Substitutions in a nanobody against a bacterial XRE family regulator

The target was a bacterial transcriptional regulator of the XRE family, possibly a single domain of it: MDNINLKFGKKLRQLRTERNMTQEELAEKSGIDYKYLQKLEGQSPSSPTLSTLEKLAVGLDITIIQLLSDIQ

The starting nanobody, numbered sequentially along its chain: QVKLQQSGGGLVQPGGSLRLSCAASESLNDRNALGWYRQAPGNQRELVATILSESNIEYADSVKGRFTISRDNAKNTVYLQMNNLEPGDTAVYYCNLLKLSRSTGIRPYWGQGTQVTVSS

Predicted structure:
């Protein structure tokens, strides 16, 4: 069963690793909890809220639409 | 439950233009990311364009400079203007809406699909 939260987690991991960032580094730059970031990229992810998306976009230095594009 | 009703499309010669429309059953706002995807026979669905705001737009490399996504929140509609069409643009085009929320996260909705055929 395809799950948009799983697809988002894969996109997040791709964007992070392309920038040579660890999960801890991204969590720090984004101002989000490290364990929450681990969950977003994990096998049972929660759905990111708009606030979380805004913080991740800042941490990755991209726009929200770049973060969300092609997760379908 | 948001419903997306697509219109436009059809048969056009190479070099021609088409405009796709997608109307949402509820009001659009700045927490709705809208987009267009396409799928040709035997291929995976691919991104064409997405828009959150006038300053927050993404295009696939293959359509940059030829396609323009826009939205009219007063009409609850997103558009795809397709210029200089090529046979490789032949596909079923799908409208997509992502509702972004502070409480429920990301919720996706899809339109029914519209065939675009570019015939040489």

All structures and binding effects here were computed rather than measured.

With T50S/I57F applied to the starting nanobody, predicted binding dropped sharply. In CDR2, Thr50 had rested against target Ile65, which binder Ile57 only grazed. The mutant could not be placed reliably on the target, and neither substitution could be blamed separately. The starting design remained the template, meaning the best design so far, from which each mutant was made and against which it was judged.

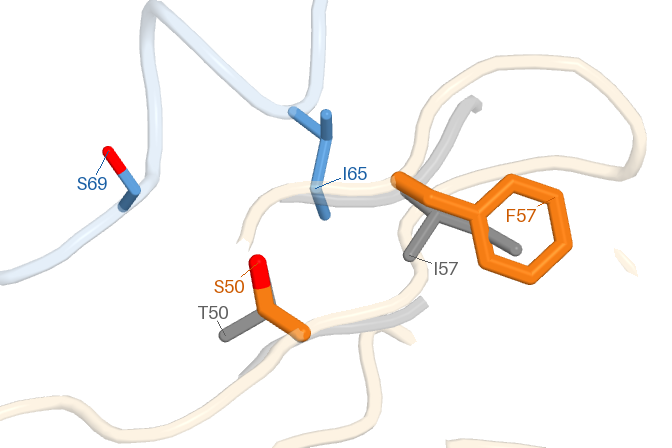
T50S/I57F overlaid on the template's pose near target Ile65 and Ser69, with old side chains in gray, new ones in orange and target residues in blue. In every panel, a dashed line is a polar contact in that particular model; the text counts only contacts that most of the models share.

The binder bearing N29D was predicted to stick less well than the template. Neither asparagine nor aspartate at this CDR1 position kept a steady contact with the target. The substitution added a negative charge, but the contacts did not explain the loss.

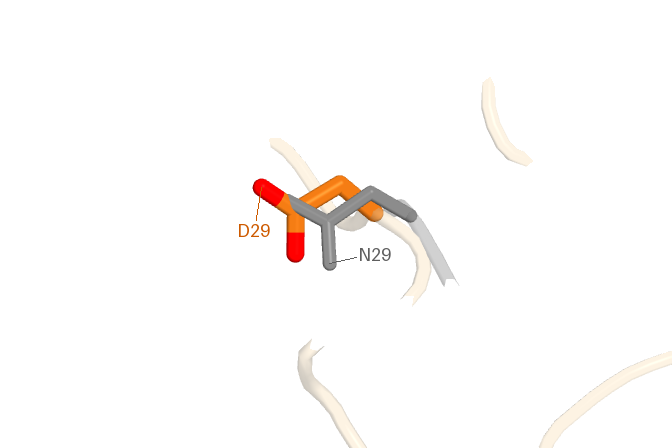
N29D, with no target residue close enough to draw.

On computed binding, E58I/S103T helped. Glu58 in CDR2 had touched and hydrogen-bonded to target Gln66, whereas isoleucine settled against target Ile65. CDR3 position 103 just brushed target Thr49 before and after. Covering a hydrophobic side chain may have been worth more than the polar bond, though the substitutions were not tested apart. This mutant became the template.

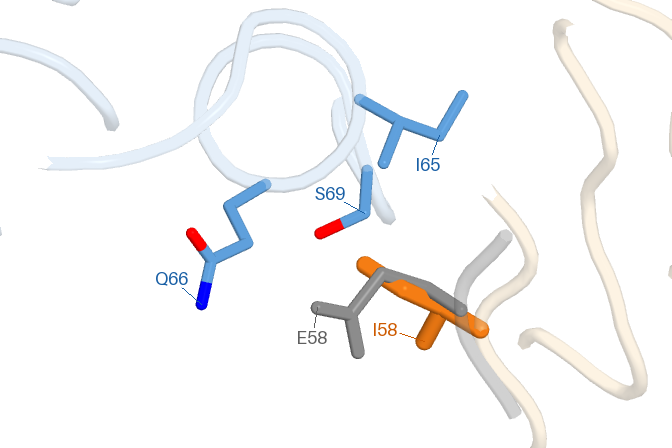
E58I beside target Ile65, Gln66 and Ser69.

The R31I mutant's predicted affinity fell steeply. Arg31 in CDR1 had lain against target Leu50, and isoleucine hardly reached it. Arginine's long aliphatic stem can make nonpolar contacts, so reach probably mattered more here than overall hydrophobicity.

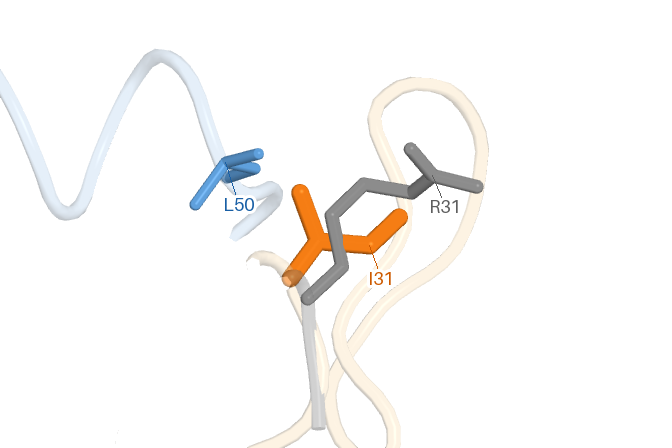
R31I beside target Leu50.

The L52T version was modelled as binding far less tightly than the template. Leu52 in CDR2 had covered target Ile64 and Ile65, and with threonine there was no dependable bound arrangement. A shorter, partly polar side chain was presumably a poor match for that greasy stretch of helix.

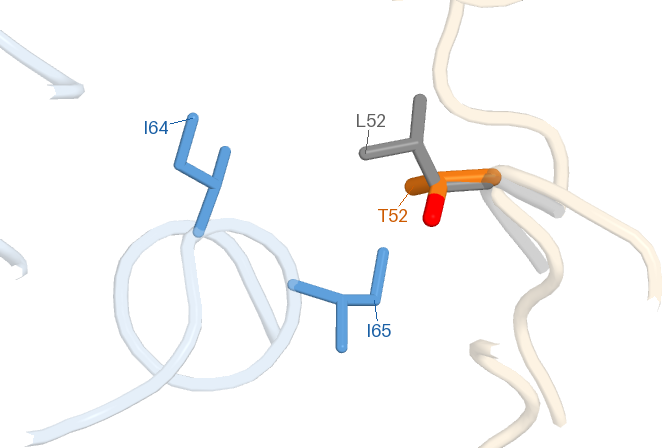
L52T overlaid on the template's pose, with target Ile64 and Ile65.

With L98F/T104A in CDR3, expected binding was reduced. Leu98 had contacted target Ile71 and Gln72, while phenylalanine met target Ile4 instead. Binder Tyr37, Asn96 and Trp110 also lost their hold on target Gln72. Binder Ala104 skimmed target Pro48 and Thr49, where threonine had made no lasting contact. The bulky ring may have displaced the target's C-terminal tail, although it was not tested alone.

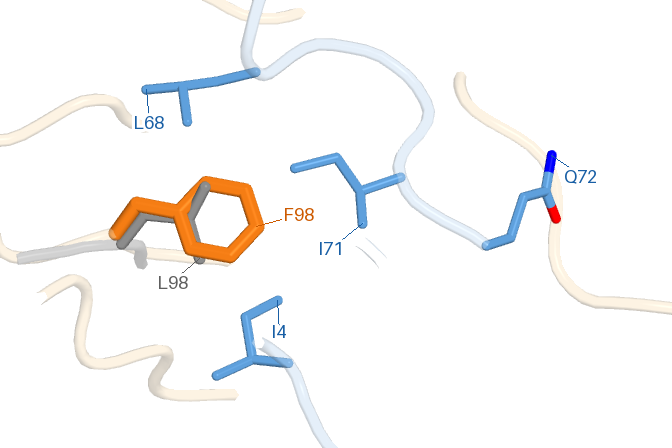
L98F among target Ile4, Leu68, Ile71 and Gln72.

The binder carrying L52K/G105R was predicted to stick far worse than the template. Its Leu52 had sat on target Ile64 and Ile65, and Gly105 in CDR3 had lightly touched target Ser47, Pro48 and Thr49. No trustworthy complex emerged. Losing the leucine could have been enough, as with L52T, but arginine might also have crowded the target loop.

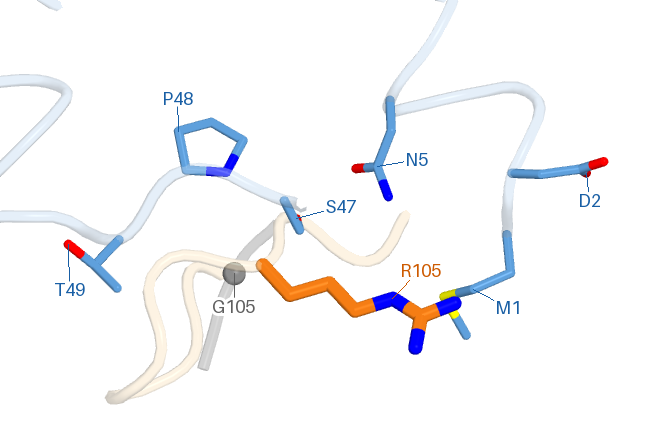
G105R overlaid on the template's pose, near target Asn5, Ser47, Pro48 and Thr49.

N56D/N96S gave predicted binding a large boost. CDR2 position 56 leaned on target Ile65 with either side chain. In CDR3, Ser96 kept the hydrogen bond to target Gln72 without asparagine's close packing. Binder Tyr37 gained a hydrogen bond to that glutamine's backbone, binder Pro108 closed against the same residue, and binder Leu98 reached target Ile4. The smaller serine may have let the tail seat better, but the credit belonged to the pair, and both went into the template.

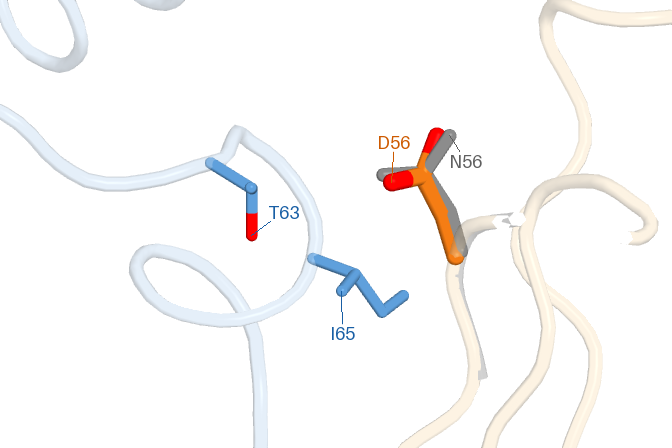
N56D beside target Thr63 and Ile65.

The S101I mutant's computed affinity decreased greatly. Ser101 in CDR3 had formed a backbone-to-backbone hydrogen bond with target Leu50, while isoleucine held no steady contact. Binder Arg102 also came off that leucine, and binder Tyr37 off target Asp70. A side chain can spoil a main-chain bond indirectly, and the β-branched isoleucine plausibly changed the loop's shape.

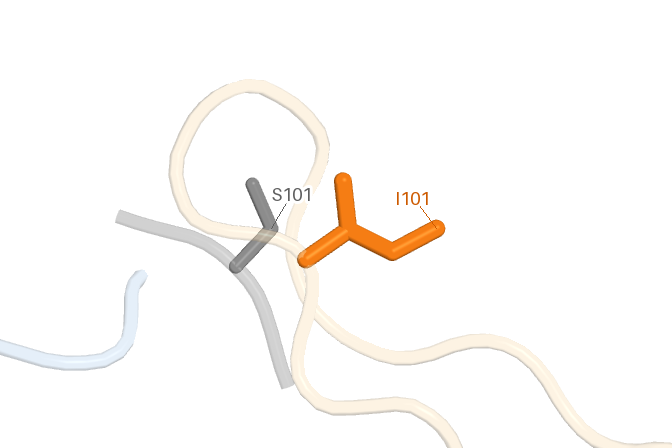
S101I, with no target residue within drawing distance.

The L100I/S101V version was expected to bind much less tightly than the template. In CDR3, Ile100 kept leucine's contacts with target Leu50 and Leu68 and added target Leu53, while binder Ile106 picked up target Phe8. Yet binder Val101 lost the backbone bond to target Leu50, and binder Arg102 again slipped away. The resemblance to S101I suggested that β-branching at 101 cost more than the extra packing repaid.

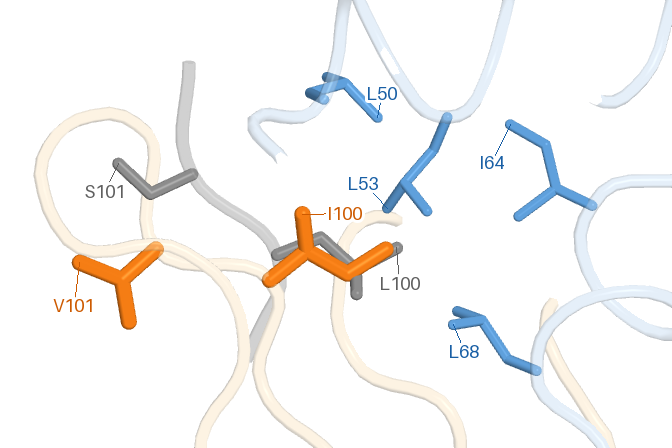
L100I/S101V near target Leu50, Leu53, Ile64 and Leu68.

With A33L applied, modelled binding was enhanced. Ala33 in CDR1 had scarcely reached target Ile65. Leucine pressed against both that residue and target Leu68, which binder Leu98 now contacted too. The longer side chain apparently filled spare room over the hydrophobic helix face. This mutant became the template.

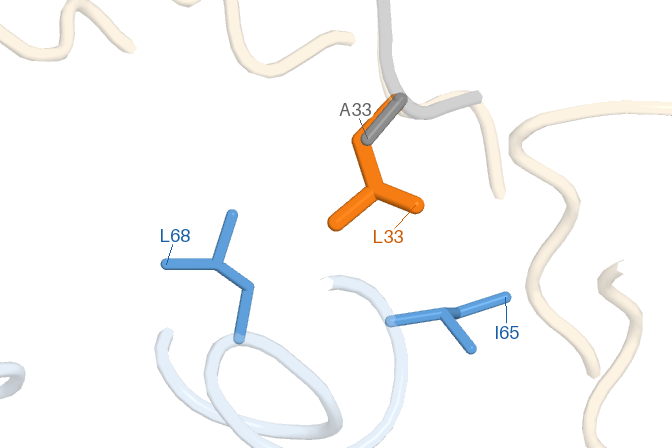
A33L beside target Ile65 and Leu68.

The binder bearing I57T was predicted to stick about as well as the template. Both side chains only glanced off target Ile65, so this CDR2 position seemed to contribute little directly. The substitution was not kept.

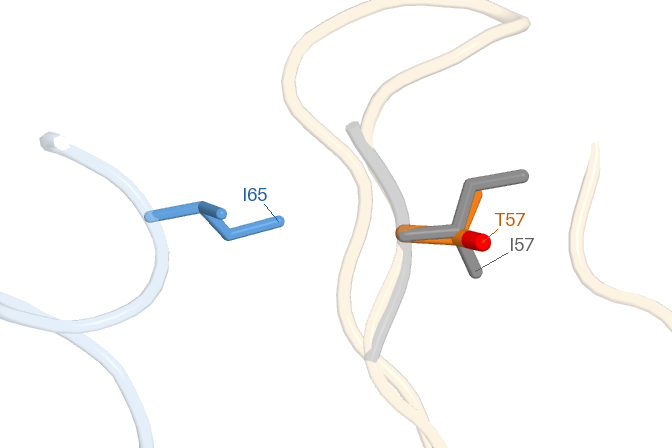
I57T beside target Ile65.

T104S looked neutral for predicted binding. Threonine and serine at this CDR3 position each made marginal contact with target Ser47, which suggested that the methyl group was dispensable. The template stayed as it was.

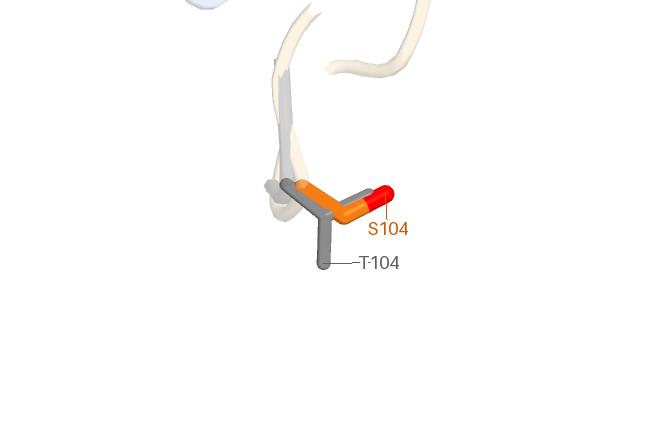
T104S, with no target residue near enough to show.

The L100I/R102G mutant's computed affinity was roughly maintained. Binder position 100 stayed against target Leu50 and Leu68. Binder Arg102 had rested on target Leu50, whereas glycine merely brushed it and target Thr49. The pair was not carried forward, but its tolerance pointed further toward valine as the trouble in L100I/S101V.

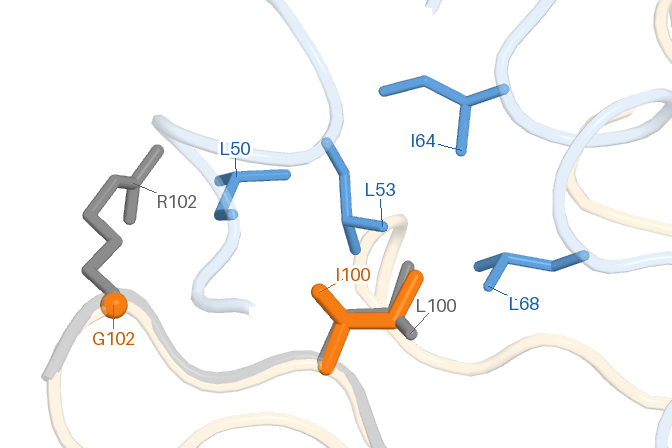
L100I/R102G near target Leu50, Leu53, Ile64 and Leu68.

The L98P/I106T version was predicted to bind far more weakly than the template. Binder Leu98 had nestled among target Ile4, Leu68, Ile71 and Gln72. Binder Ile106 had touched target Ile4 and Pro48, with a backbone hydrogen bond to target Ser47. The mutant found no convincing placement. Proline restricts the backbone and threonine removes nonpolar surface, so either could have unsettled CDR3.

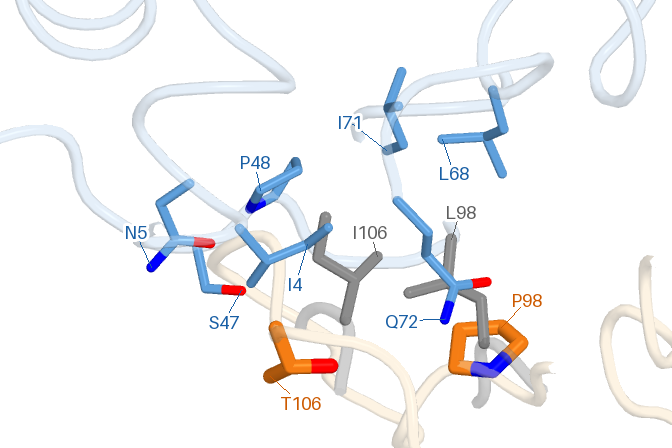
L98P/I106T overlaid on the template's pose, near target Ile4, Ser47, Pro48, Leu68, Ile71 and Gln72.

With L97N/G105A in CDR3, predicted binding was reduced. The backbone of Leu97 had hydrogen-bonded to target Gln72, which asparagine hardly touched. Binder Gly105 had skimmed target Ser47, Pro48 and Thr49, and alanine brushed only the serine. A looser grip on the tail was a plausible cause, though lost glycine flexibility could have contributed.

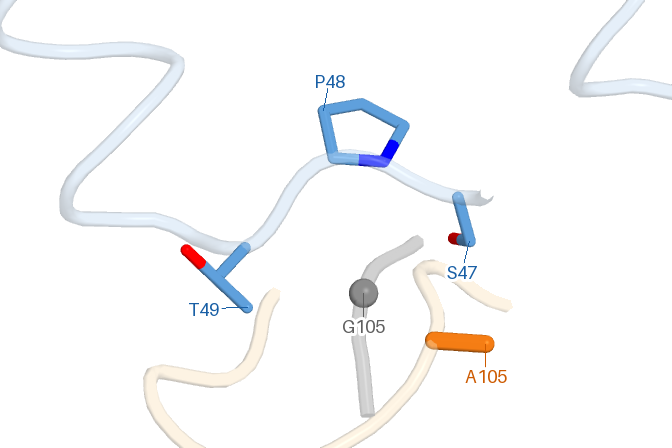
G105A beside target Ser47, Pro48 and Thr49.

The binder bearing I106L was expected to stick about as well as the template. Leucine preserved the contacts with target Ile4 and Pro48 and the backbone bond to target Ser47, and it also reached target Phe8. The added contact brought no clear benefit, so the template kept isoleucine.

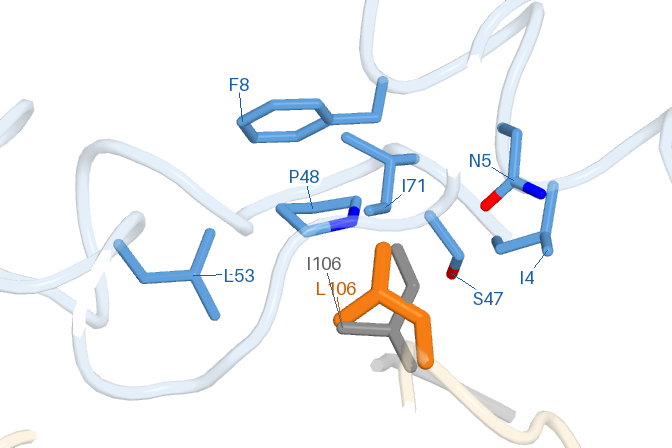
I106L among target Ile4, Phe8, Ser47 and Pro48.

The best design overall carried A33L/N56D/E58I/N96S/S103T, had a confidently modelled interface and was predicted to bind far better than the start. Its sequence was: QVKLQQSGGGLVQPGGSLRLSCAASESLNDRNLLGWYRQAPGNQRELVATILSESDIIYADSVKGRFTISRDNAKNTVYLQMNNLEPGDTAVYYCSLLKLSRTTGIRPYWGQGTQVTVSS

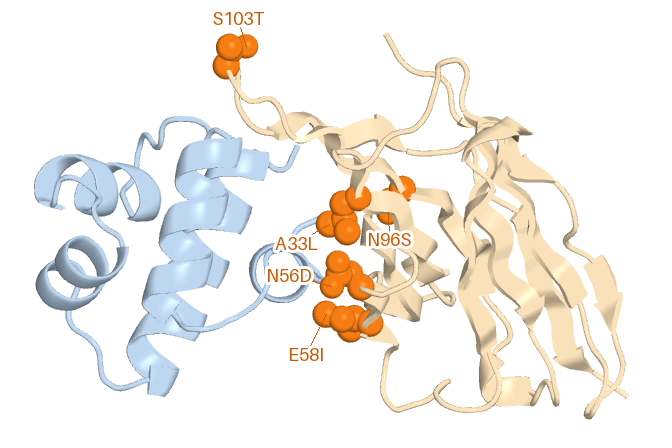
The final complex, with the target in pale blue, the binder in pale orange and side chains that differ from the start as orange spheres.

The predictions favored nonpolar cover over the target helix bearing Ile64, Ile65 and Leu68. On the binder, that meant leucine at 33 and 52, supported by Thr50 and Ile58, the latter gained together with Thr103. Binder Asp56 beside this helix and Ser96 at the target's tail were favored as a pair. Target Gln72 was held by binder Leu98 and Pro108, framework Tyr37, Arg45 and Trp110, and the backbone at binder positions 97 and 109.

Around target Leu50, the predictions favored a binder with long-reaching Arg31, an aliphatic residue at 100, and Ser101 with its backbone bond intact. Either isoleucine or leucine at binder position 106 suited target Ile4 and Pro48, while binder positions 57, 102 and 104 tolerated the smaller residues tried. The clearest things to avoid in the binder were polar or charged replacements at 52, β-branched hydrophobics at 101, isoleucine at 31 and aspartate at 29. Phenylalanine or proline at 98, asparagine at 97, replacements for Gly105 and T50S/I57F also looked risky, though that evidence came only from double mutants.